# Side-chain replacements in a nanobody against a DUF2383 protein

The target was a DUF2383 domain-containing protein from Gammaproteobacteria.

Target sequence: MGILRSAQQVALQELHQLAQESVDHYRDSAEFVDDSTAAQLFKRIADQRASLVANVAQAIRETGDLPAAPDADRETGEQLLHRLHAWFTADQTQDVLQQRLQAEEDLATALAENASDASDPAFQALHDQFATQISGTVQTLKQAIKS

Starting nanobody, numbered sequentially along the chain: QVQLVESGGGLVQPGGSLRLSCAASGFSISSGGRVATGWFRQAPGQGLEAVAAIYGSGGITYYADSVKGRFTISRDNSKNTLYLQMNSLRAEDTAVYYCAALIVDRSSGGDLEDYWGQGTLVTVSS

Predicted starting complex, target first:
Amino acid sequence: MGILRSAQQVALQELHQLAQESVDHYRDSAEFVDDSTAAQLFKRIADQRASLVANVAQAIRETGDLPAAPDADRETGEQLLHRLHAWFTADQTQDVLQQRLQAEEDLATALAENASDASDPAFQALHDQFATQISGTVQTLKQAIKS
Amino acid sequence: QVQLVESGGGLVQPGGSLRLSCAASGFSISSGGRVATGWFRQAPGQGLEAVAAIYGSGGITYYADSVKGRFTISRDNSKNTLYLQMNSLRAEDTAVYYCAALIVDRSSGGDLEDYWGQGTLVTVSS
């Protein structure tokens, strides 16, 4: 691949990184919580965000670039989680929901700061899709915290 | 080779604050679902108590009820260092504080390994 990335390629790679980190964090949260309803919610959000990651990865490939490979070593150790839960007796589900809501709001801010000033329709479409997902996710998390 | 080195302990008055540090080497404290790091303490004549832990790439945190709202666990991934900010300290917080890591070693079939620092003494007294 080339020695230097274009402005379009840099913007797409940054979008890809933000989206991939979000997927990883929701998957970690889904494995972490004991409450099956919260775990299923986090899995659903992660899967929705993973579809966006795939779309961004495809756009990256269409520029002649390669998207960053996912971390294949993200397998969670059941023994590690069991050990952590045995040490702390408090139900952490509401705390994790609040942590995810704050992170999603921070992501909205990071995404707004990452807007390209170039008229690139592929980037703008993906950026808009991401922003729409974040807005919907914020509302979903707020509802889960209230219930 | 995994090592954990605590620092920052000392004598402090009730209501005061301290920040403990734990420099980690031989592993990354931010390794996703394979690592958790945390703080434990042992008061004189008492058993070991889990204080706080941090897990996952997004930094999910746990706290013991006795410290929730007063203590904050954090990490600086660029320095591979774990922190415990202790505010509003009380006499009952007096203990030796240990940094610990729980690591899943995939090369040994996914066995869980735990590593401990040497401890740092925190004394809360007027």
């Amino acid at each position: 691949m080339g020695i230097l990335r274009s402005a379009q390629q840099v913007a797409l790679q940054e979008l890809h990184q933000l989206a991939q980190e979000s997927v990883d964090h929701y998957r970690d949260s889904a494995e972490f919580v004991d409450d099956s309803t919260a775990a299923q919610l986090f899995k659903r959000i992660a899967d929705q965000r993973a579809s966006l990651v795939a779309n961004v990865a495809q756009a990256i490939r269409e520029t002649g670039d390669l998207p960053a490979a996912p971390d294949a070593d993200r397998e969670t150790g059941e023994q590690l989680l069991h050990r952590l839960h045995a040490w702390f007796t408090a139900d952490q589900t509401q705390d994790v929901l609040q942590q995810r809501l704050q992170a999603e709001e921070d992501l909205a801010t990071a995404l707004a700061e990452n807007a390209s000033d170039a008229s690139d329709p592929a980037f703008q479409a993906l950026h808009d899709q991401f922003a729409t997902q974040i807005s919907g996710t914020v509302q979903t998390l707020k509802q889960a915290i209230k219930s | 080779q995994v090592q954990l080195v605590e620092s920052g302990g000392g004598l402090v008055q009730p209501g005061g604050s301290l920040r403990l540090s734990c420099a980690a080497s031989g592993f990354s404290i931010s390794s996703g679902g394979r690592v958790a790091t945390g703080w434990f303490r042992q008061a004189p004549g008492q058993g070991l108590e889990a204080v706080a832990a941090i897990y996952g790439s997004g930094g999910i945190t746990y706290y013991a009820d006795s410290v929730k709202g007063r203590f904050t666990i954090s990490r600086d991934n660029s320095k591979n260092t774990l922190y415990l900010q202790m505010n509003s300290l009380r006499a009952e917080d007096t203990a030796v504080y240990y940094c610990a890591a729980l690591i899943v070693d995939r090369s040994s079939g996914g066995d869980l390994e735990d590593y401990w620092g040497q401890g740092t003494l925190v004394t809360v007294s007027s």

All structures and binding effects described here were computed predictions, and none was measured.

## 1. G56→S, V104→I and D114→N

In the starting binder, G56 in CDR2 grazed target D28, while in CDR3, V104 rested on target L80 and D114 formed a salt bridge with target R83. The prediction classed the three replacements together as affinity-reducing.

The mutant could not be placed reliably on the target. Removing the charge opposite R83 may have hurt, but no single replacement could be blamed. The starting sequence remained the working design.

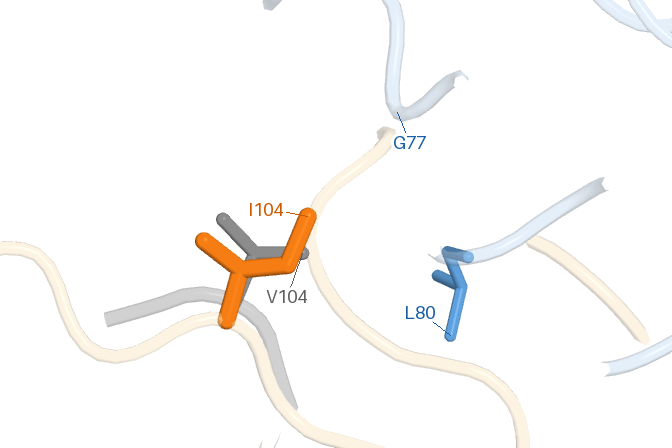
V104→I, with the old side chain in gray, the new one in orange, and target G77 and L80 in blue. The close-ups each come from a single predicted structure, whose polar contacts are dashed; the discussion ignores those that don't recur across predictions.

## 2. R106→E

Binder R106 in CDR3 lay against target D73 and formed a salt bridge with it. Reversing the charge left predicted affinity essentially as it was.

The glutamate found no stable partner, while the backbone of binder G110 gained a hydrogen bond to target Q79. Either the bridge contributed little or the new bond offset its loss. The working design kept R106.

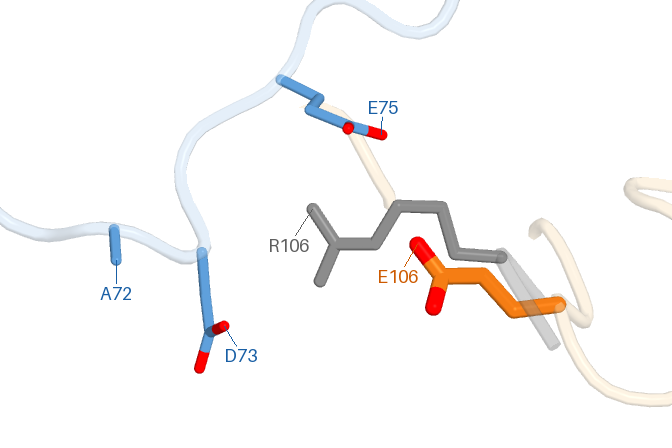
R106→E beside target A72, D73 and E75.

## 3. I29→L, S57→G, L112→I and D114→E

Binder I29 in CDR1 had no lasting target contact, and S57 in CDR2 hydrogen-bonded to target D28. In CDR3, L112 lay across target Q79, L80 and R83, and D114 paired with that arginine. With all four replacements in place, the binder was predicted to roughly match the working design.

L29 still made no stable contact, and I112 kept the leucine's partners. G57 lost the hydrogen bonds and E114 the salt bridge, while binder Y55 and I60 lost their packing on target L84 and F32, respectively. The contacts did not explain why these losses cost so little. Nothing was carried forward.

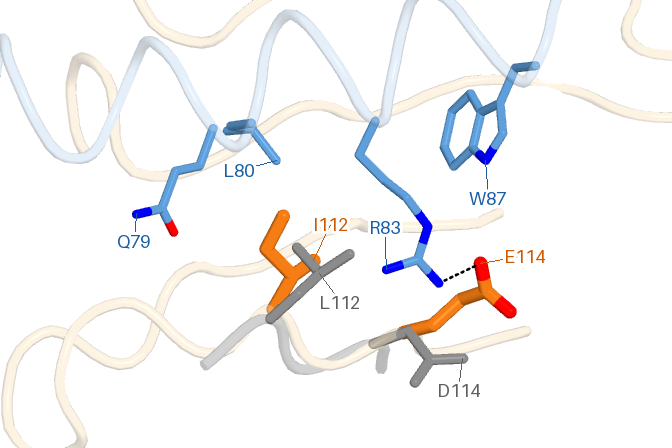
L112→I and D114→E with target Q79, L80, R83 and W87.

## 4. L112→I

Here the binder leucine covering target Q79, L80 and R83 was replaced alone. The L112→I mutant was modelled as a weaker binder than the working design.

No dependable binding geometry emerged, and L112 stayed. Isoleucine branches closer to the backbone and may have fitted poorly, but any such penalty apparently depended on context, since mutant 3 had tolerated it.

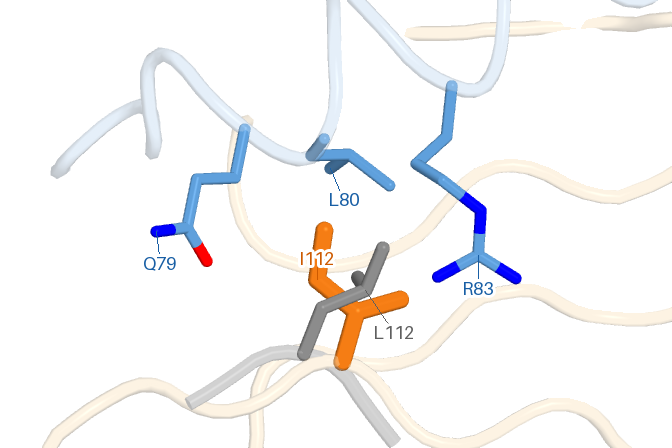
L112→I beside target Q79, L80 and R83.

## 5. G32→P, R34→K, Y55→H and G59→L

In the binder's CDR1, G32 had no stable contact and R34 brushed target D73, E75 and L80. In CDR2, Y55 packed against target F32, L80, L81 and L84 and hydrogen-bonded to T76, while G59 just reached target Q99. Relative to the working design, these four replacements lowered predicted affinity.

The complex was too uncertain to read, and the set was dropped. Plausible causes included a more polar ring among the target's leucines and the loss of two flexible glycines.

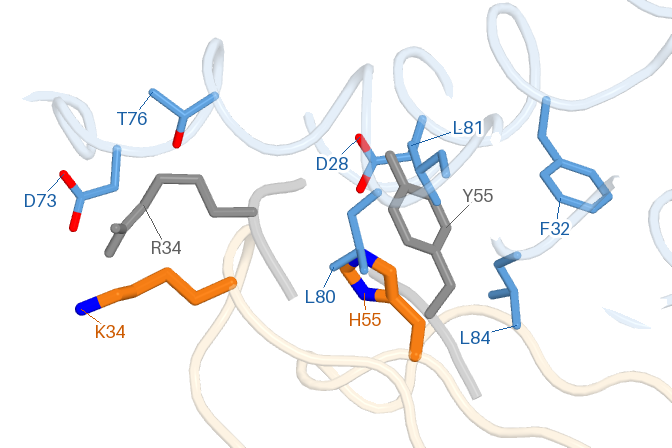
Y55→H and R34→K with target residues including F32, D73, T76, L80, L81 and L84.

## 6. G32→S, I60→L and Y62→L

Binder G32 had no regular partner. In CDR2, I60 touched target D28, S29 and F32, and Y62 touched target F32, F88 and Q92. This combination was computed to be strongly affinity-enhancing, and it became the working design.

L60 now sat against target F32 and V96, and L62 added target L84 to the tyrosine's partners. S32 made only glancing contacts, but the neighbouring G33 backbone gained a hydrogen bond to target T76. The leucines probably fitted the hydrophobic surface more closely, although this mutant could not apportion the credit.

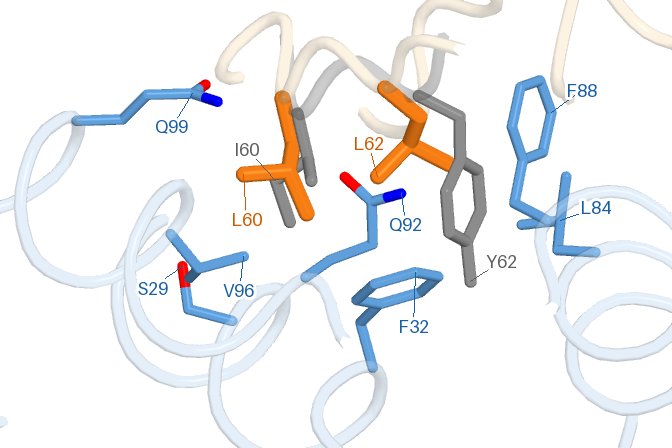
Y62→L and I60→L with target residues including F32, L84, F88, Q92 and V96.

## 7. A36→I

Binder A36 in CDR1 rested on target L84. Enlarging it to isoleucine left the expected affinity about the same.

I36 reached target L80 as well as L84. There seemed to be room for more hydrocarbon but little reward for supplying it, and alanine was retained.

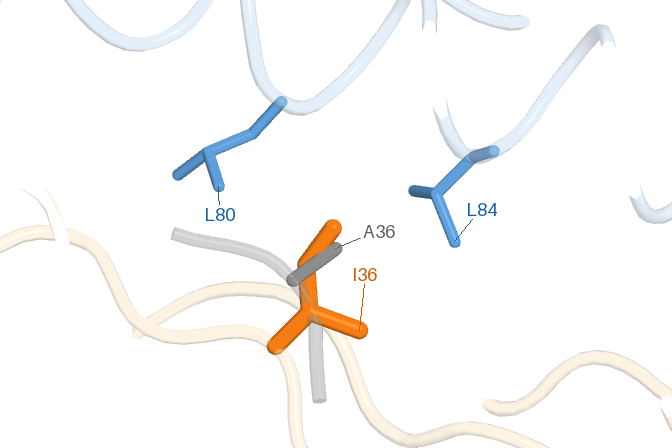
A36→I beside target L80 and L84.

## 8. G33→D, Y55→F and G110→V

The backbone of binder G33 hydrogen-bonded to target T76, and G110 in CDR3 had no persistent contact. Binder Y55 now lay against target D28, T76, L80, L81 and L84, with hydrogen bonds to E31 and T76. Carrying these replacements, the binder performed about as well as the working design in the prediction.

F55 kept most of the packing without the hydrogen bonds, while D33 and V110 only skimmed the target. This suggested that the tyrosine hydroxyl was dispensable. None of the three was adopted.

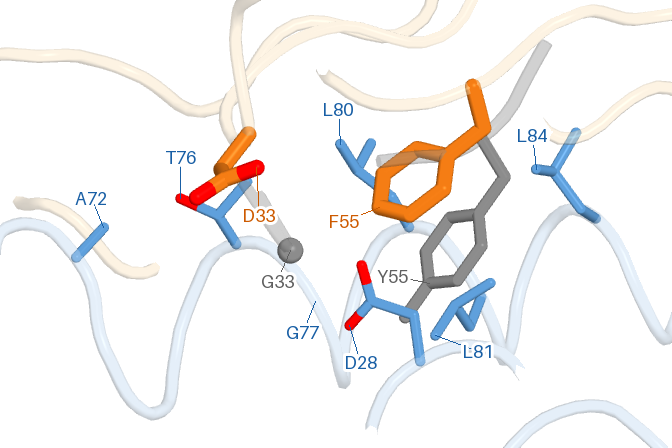
Y55→F and G33→D with target residues including D28, T76, G77, L80, L81 and L84.

## 9. S32→H, S57→N and L60→T

Binder S32 lightly touched target D28, D71, D73 and R74, binder S57 brushed target H25 and D28, and binder L60 packed against target F32 and V96. This mutant was predicted to be a far weaker binder than the working design.

It gave no trustworthy pose and was set aside. A short, polar threonine would plausibly cover F32 and V96 poorly, but the other two replacements could also have contributed.

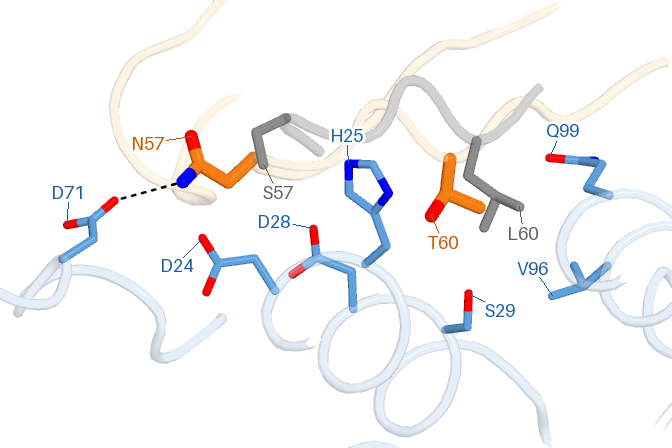
L60→T and S57→N with target residues including H25, D28, S29, V96 and Q99.

## 10. Y55→L

Binder Y55 spanned target D28, T76, L80, L81 and L84 and hydrogen-bonded to E31 and T76. With leucine there, computed affinity rose far above that of the working design, and the replacement was carried forward.

L55 packed only against target D28 and L81. The binder's G59 backbone gained a hydrogen bond to target R100, while binder T61, V104 and L112 lost contacts with target Q99, L80 and Q79, respectively. A longer contact list evidently did not mean a better fit. Removing the bulky ring may have let CDR2 settle more comfortably against the helices.

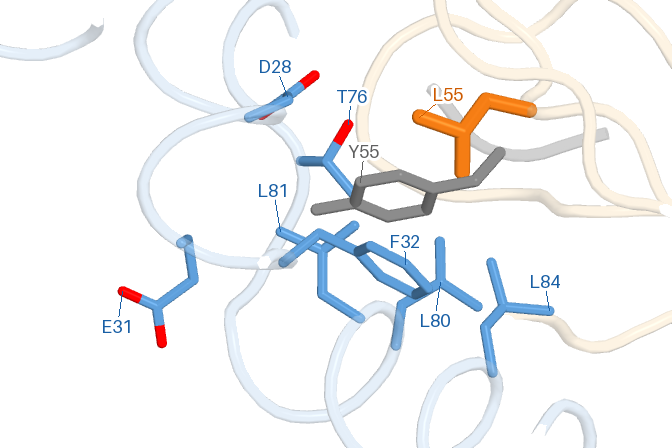
Y55→L with target D28, E31, F32, T76, L80, L81 and L84.

## 11. L62→Y

This replacement restored the original tyrosine where binder L62 touched target F32, L84, F88 and Q92. The modelling marked it as strongly affinity-reducing.

Y62 no longer packed against target Q92, and binder L60 lost target F32. A recovered hydrogen bond from binder T61 to target Q99 and a salt bridge from binder D114 to target R83 did not compensate. The larger ring probably disturbed its neighbour's packing. L62 stayed, and this isolated reversal suggested that it had contributed to the gain in mutant 6.

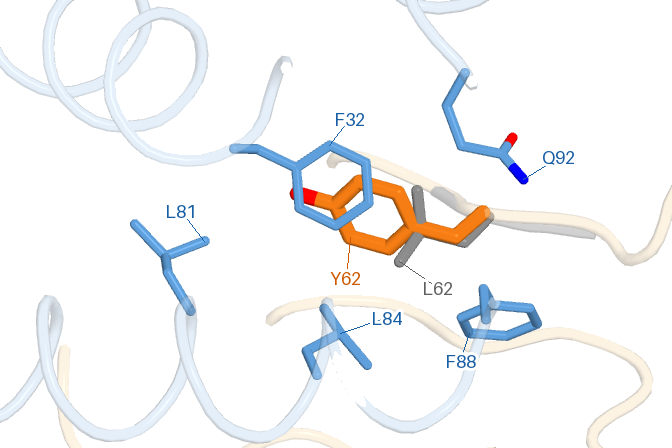
L62→Y among target F32, L81, L84, F88 and Q92.

## 12. G33→N, S57→N and E113→F

Binder G33 now shared a backbone-to-backbone hydrogen bond with target G77. Binder S57 grazed target H25 and D28, and E113 in CDR3 had no stable partner. Replacing all three left modelled affinity much as it was.

Both asparagines hydrogen-bonded to target D28, and N57 also made a backbone hydrogen bond with target H25. Binder R34 gained a salt bridge to target D71, and V104 returned to target L80. The new polar bonds may only have repaid the cost of shedding water and losing the G77 bond. The working design was unchanged.

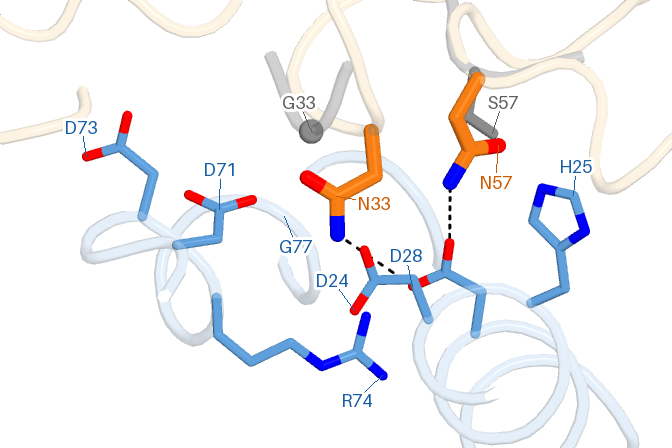
G33→N and S57→N with target residues including H25, D28, D71 and G77.

## 13. L102→E

Binder L102 in CDR3 nestled against target L80, R83, L84 and W87. With glutamate in its place, the binder was expected to be about level with the working design.

E102 retained only R83, adding a salt bridge to it. Binder D114 also paired with that arginine, and binder V104 and L112 regained packing. These gains probably balanced the lost hydrophobic contacts. Leucine was kept.

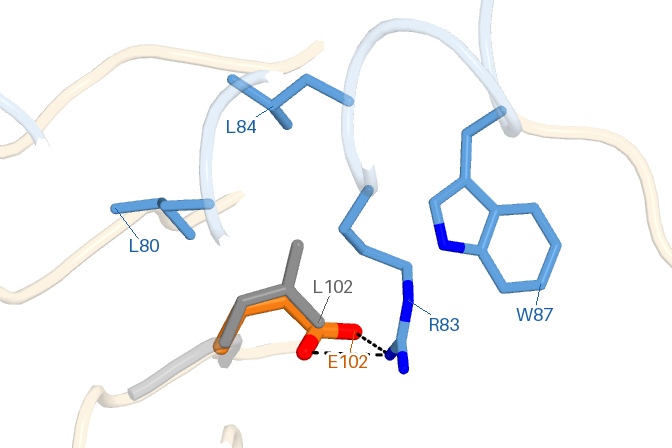
L102→E beside target L80, R83, L84 and W87.

## 14. T61→S

Binder T61 in CDR2 made a backbone hydrogen bond to target Q99. The serine mutant was little different from the working design in predicted binding.

S61 made the same bond, as one would expect of an interaction that did not need the threonine methyl group. T61 remained.

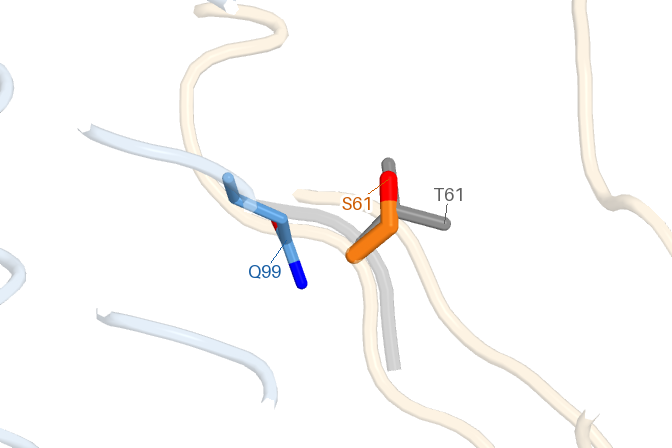
T61→S next to target Q99.

## 15. R106→Y

Binder R106 still formed its salt bridge with target D73. Relative to the working design, tyrosine neither raised nor lowered computed affinity appreciably.

Y106 leaned against D73 without pairing charges and was not adopted. Together with mutant 2, this suggested a permissive position whose salt bridge was optional.

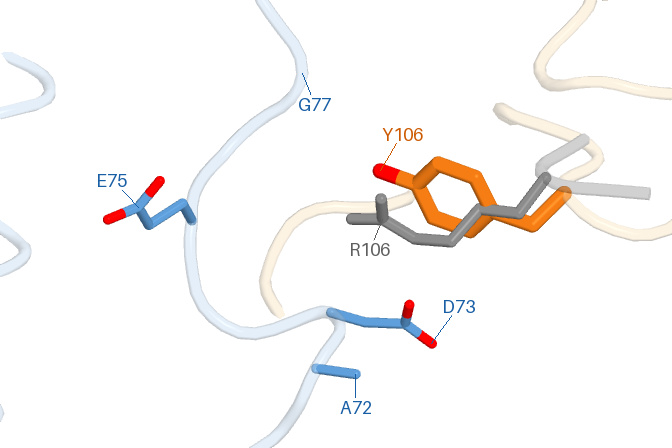
R106→Y with target A72, D73, E75 and G77.

## 16. G33→N

Binder G33, whose backbone bonded to that of target G77, was now replaced alone. The asparagine left predicted affinity roughly where it had been.

N33 hydrogen-bonded to target D71 and R74 and packed against D73 and R74. Binder V104, G110 and L112 gained contacts around target Q79 and L80, while binder L102 lost L80. Its different partners here and in mutant 12 hinted that N33 had no strongly preferred site. The working design kept glycine.

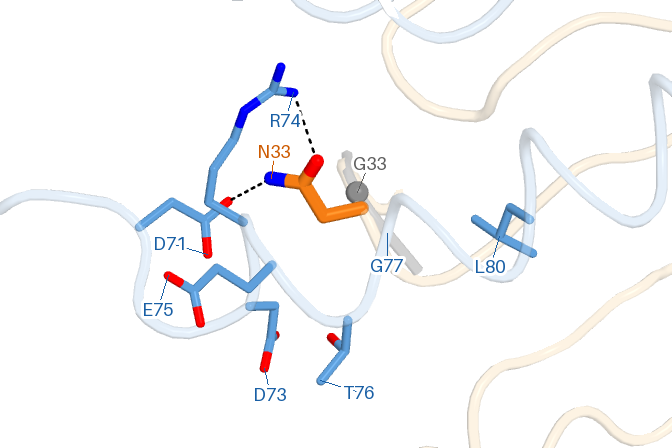
G33→N with target residues including D71, D73, R74 and G77.

## 17. G33→N, S57→N, E113→F and D114→E

Binder G33 bonded to target G77, S57 brushed target H25 and D28, E113 lacked a steady partner, and D114 only just reached target R83. Together the four replacements improved predicted affinity, and all were carried forward.

Both asparagines hydrogen-bonded to target D28, F113 made no lasting contact, and E114 formed a salt bridge with R83. Binder A53, V104 and L112 gained packing against target W87, L80 and Q79, respectively. Only D114→E distinguished this from mutant 12, so glutamate's longer reach probably tipped the balance. That appeared to depend on context, because E114 had made no bridge in mutant 3.

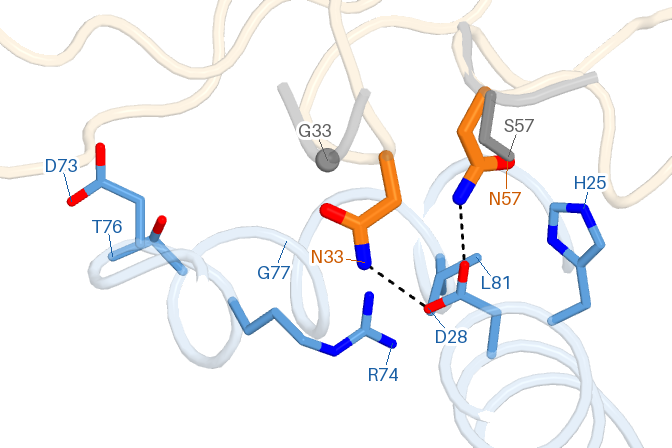
G33→N and S57→N with target residues including H25, D28, R74 and G77.

## The final design and what the target favors

Mutant 17 was the best overall and was predicted to bind far better than the start. It carried G32→S, G33→N, Y55→L, S57→N, I60→L, Y62→L, E113→F and D114→E.

Final sequence: QVQLVESGGGLVQPGGSLRLSCAASGFSISSSNRVATGWFRQAPGQGLEAVAAILGNGGLTLYADSVKGRFTISRDNSKNTLYLQMNSLRAEDTAVYYCAALIVDRSSGGDLFEYWGQGTLVTVSS

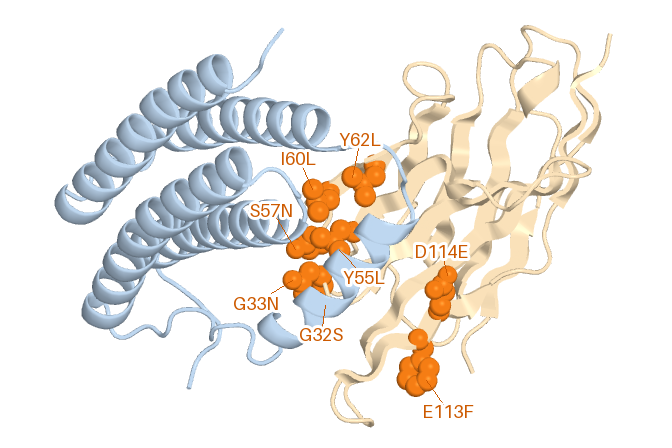
The whole final complex, with the target in pale blue, the binder in pale orange, and side chains that differ from the start as orange spheres.

The predictions favored compact hydrophobic side chains in CDR2 against the target's helices. The clearest evidence was for leucine at binder position 55, beside target L81, and at 62, against target F32, L84 and F88. Binder L60 extended this patch to target V96, though it was never tested alone. Binder F40, A50 and A53, never varied, covered target W87, while L102, V104 and L112 gathered around target L80.

Around that core, the favored combination placed asparagines at binder positions 33 and 57 against target D28, with glutamate at 114 reaching target R83. The asparagines brought no predicted gain without that glutamate. Binder positions 36, 61, 102 and 106 tolerated the replacements tried without benefiting.

The predictions argued against tyrosine at binder positions 55 and 62, against isoleucine at 112 on its own and, less certainly, against a small polar residue at 60. On this surface, they appeared to reward well-fitted leucines more than extra bulk or additional hydrogen bonds.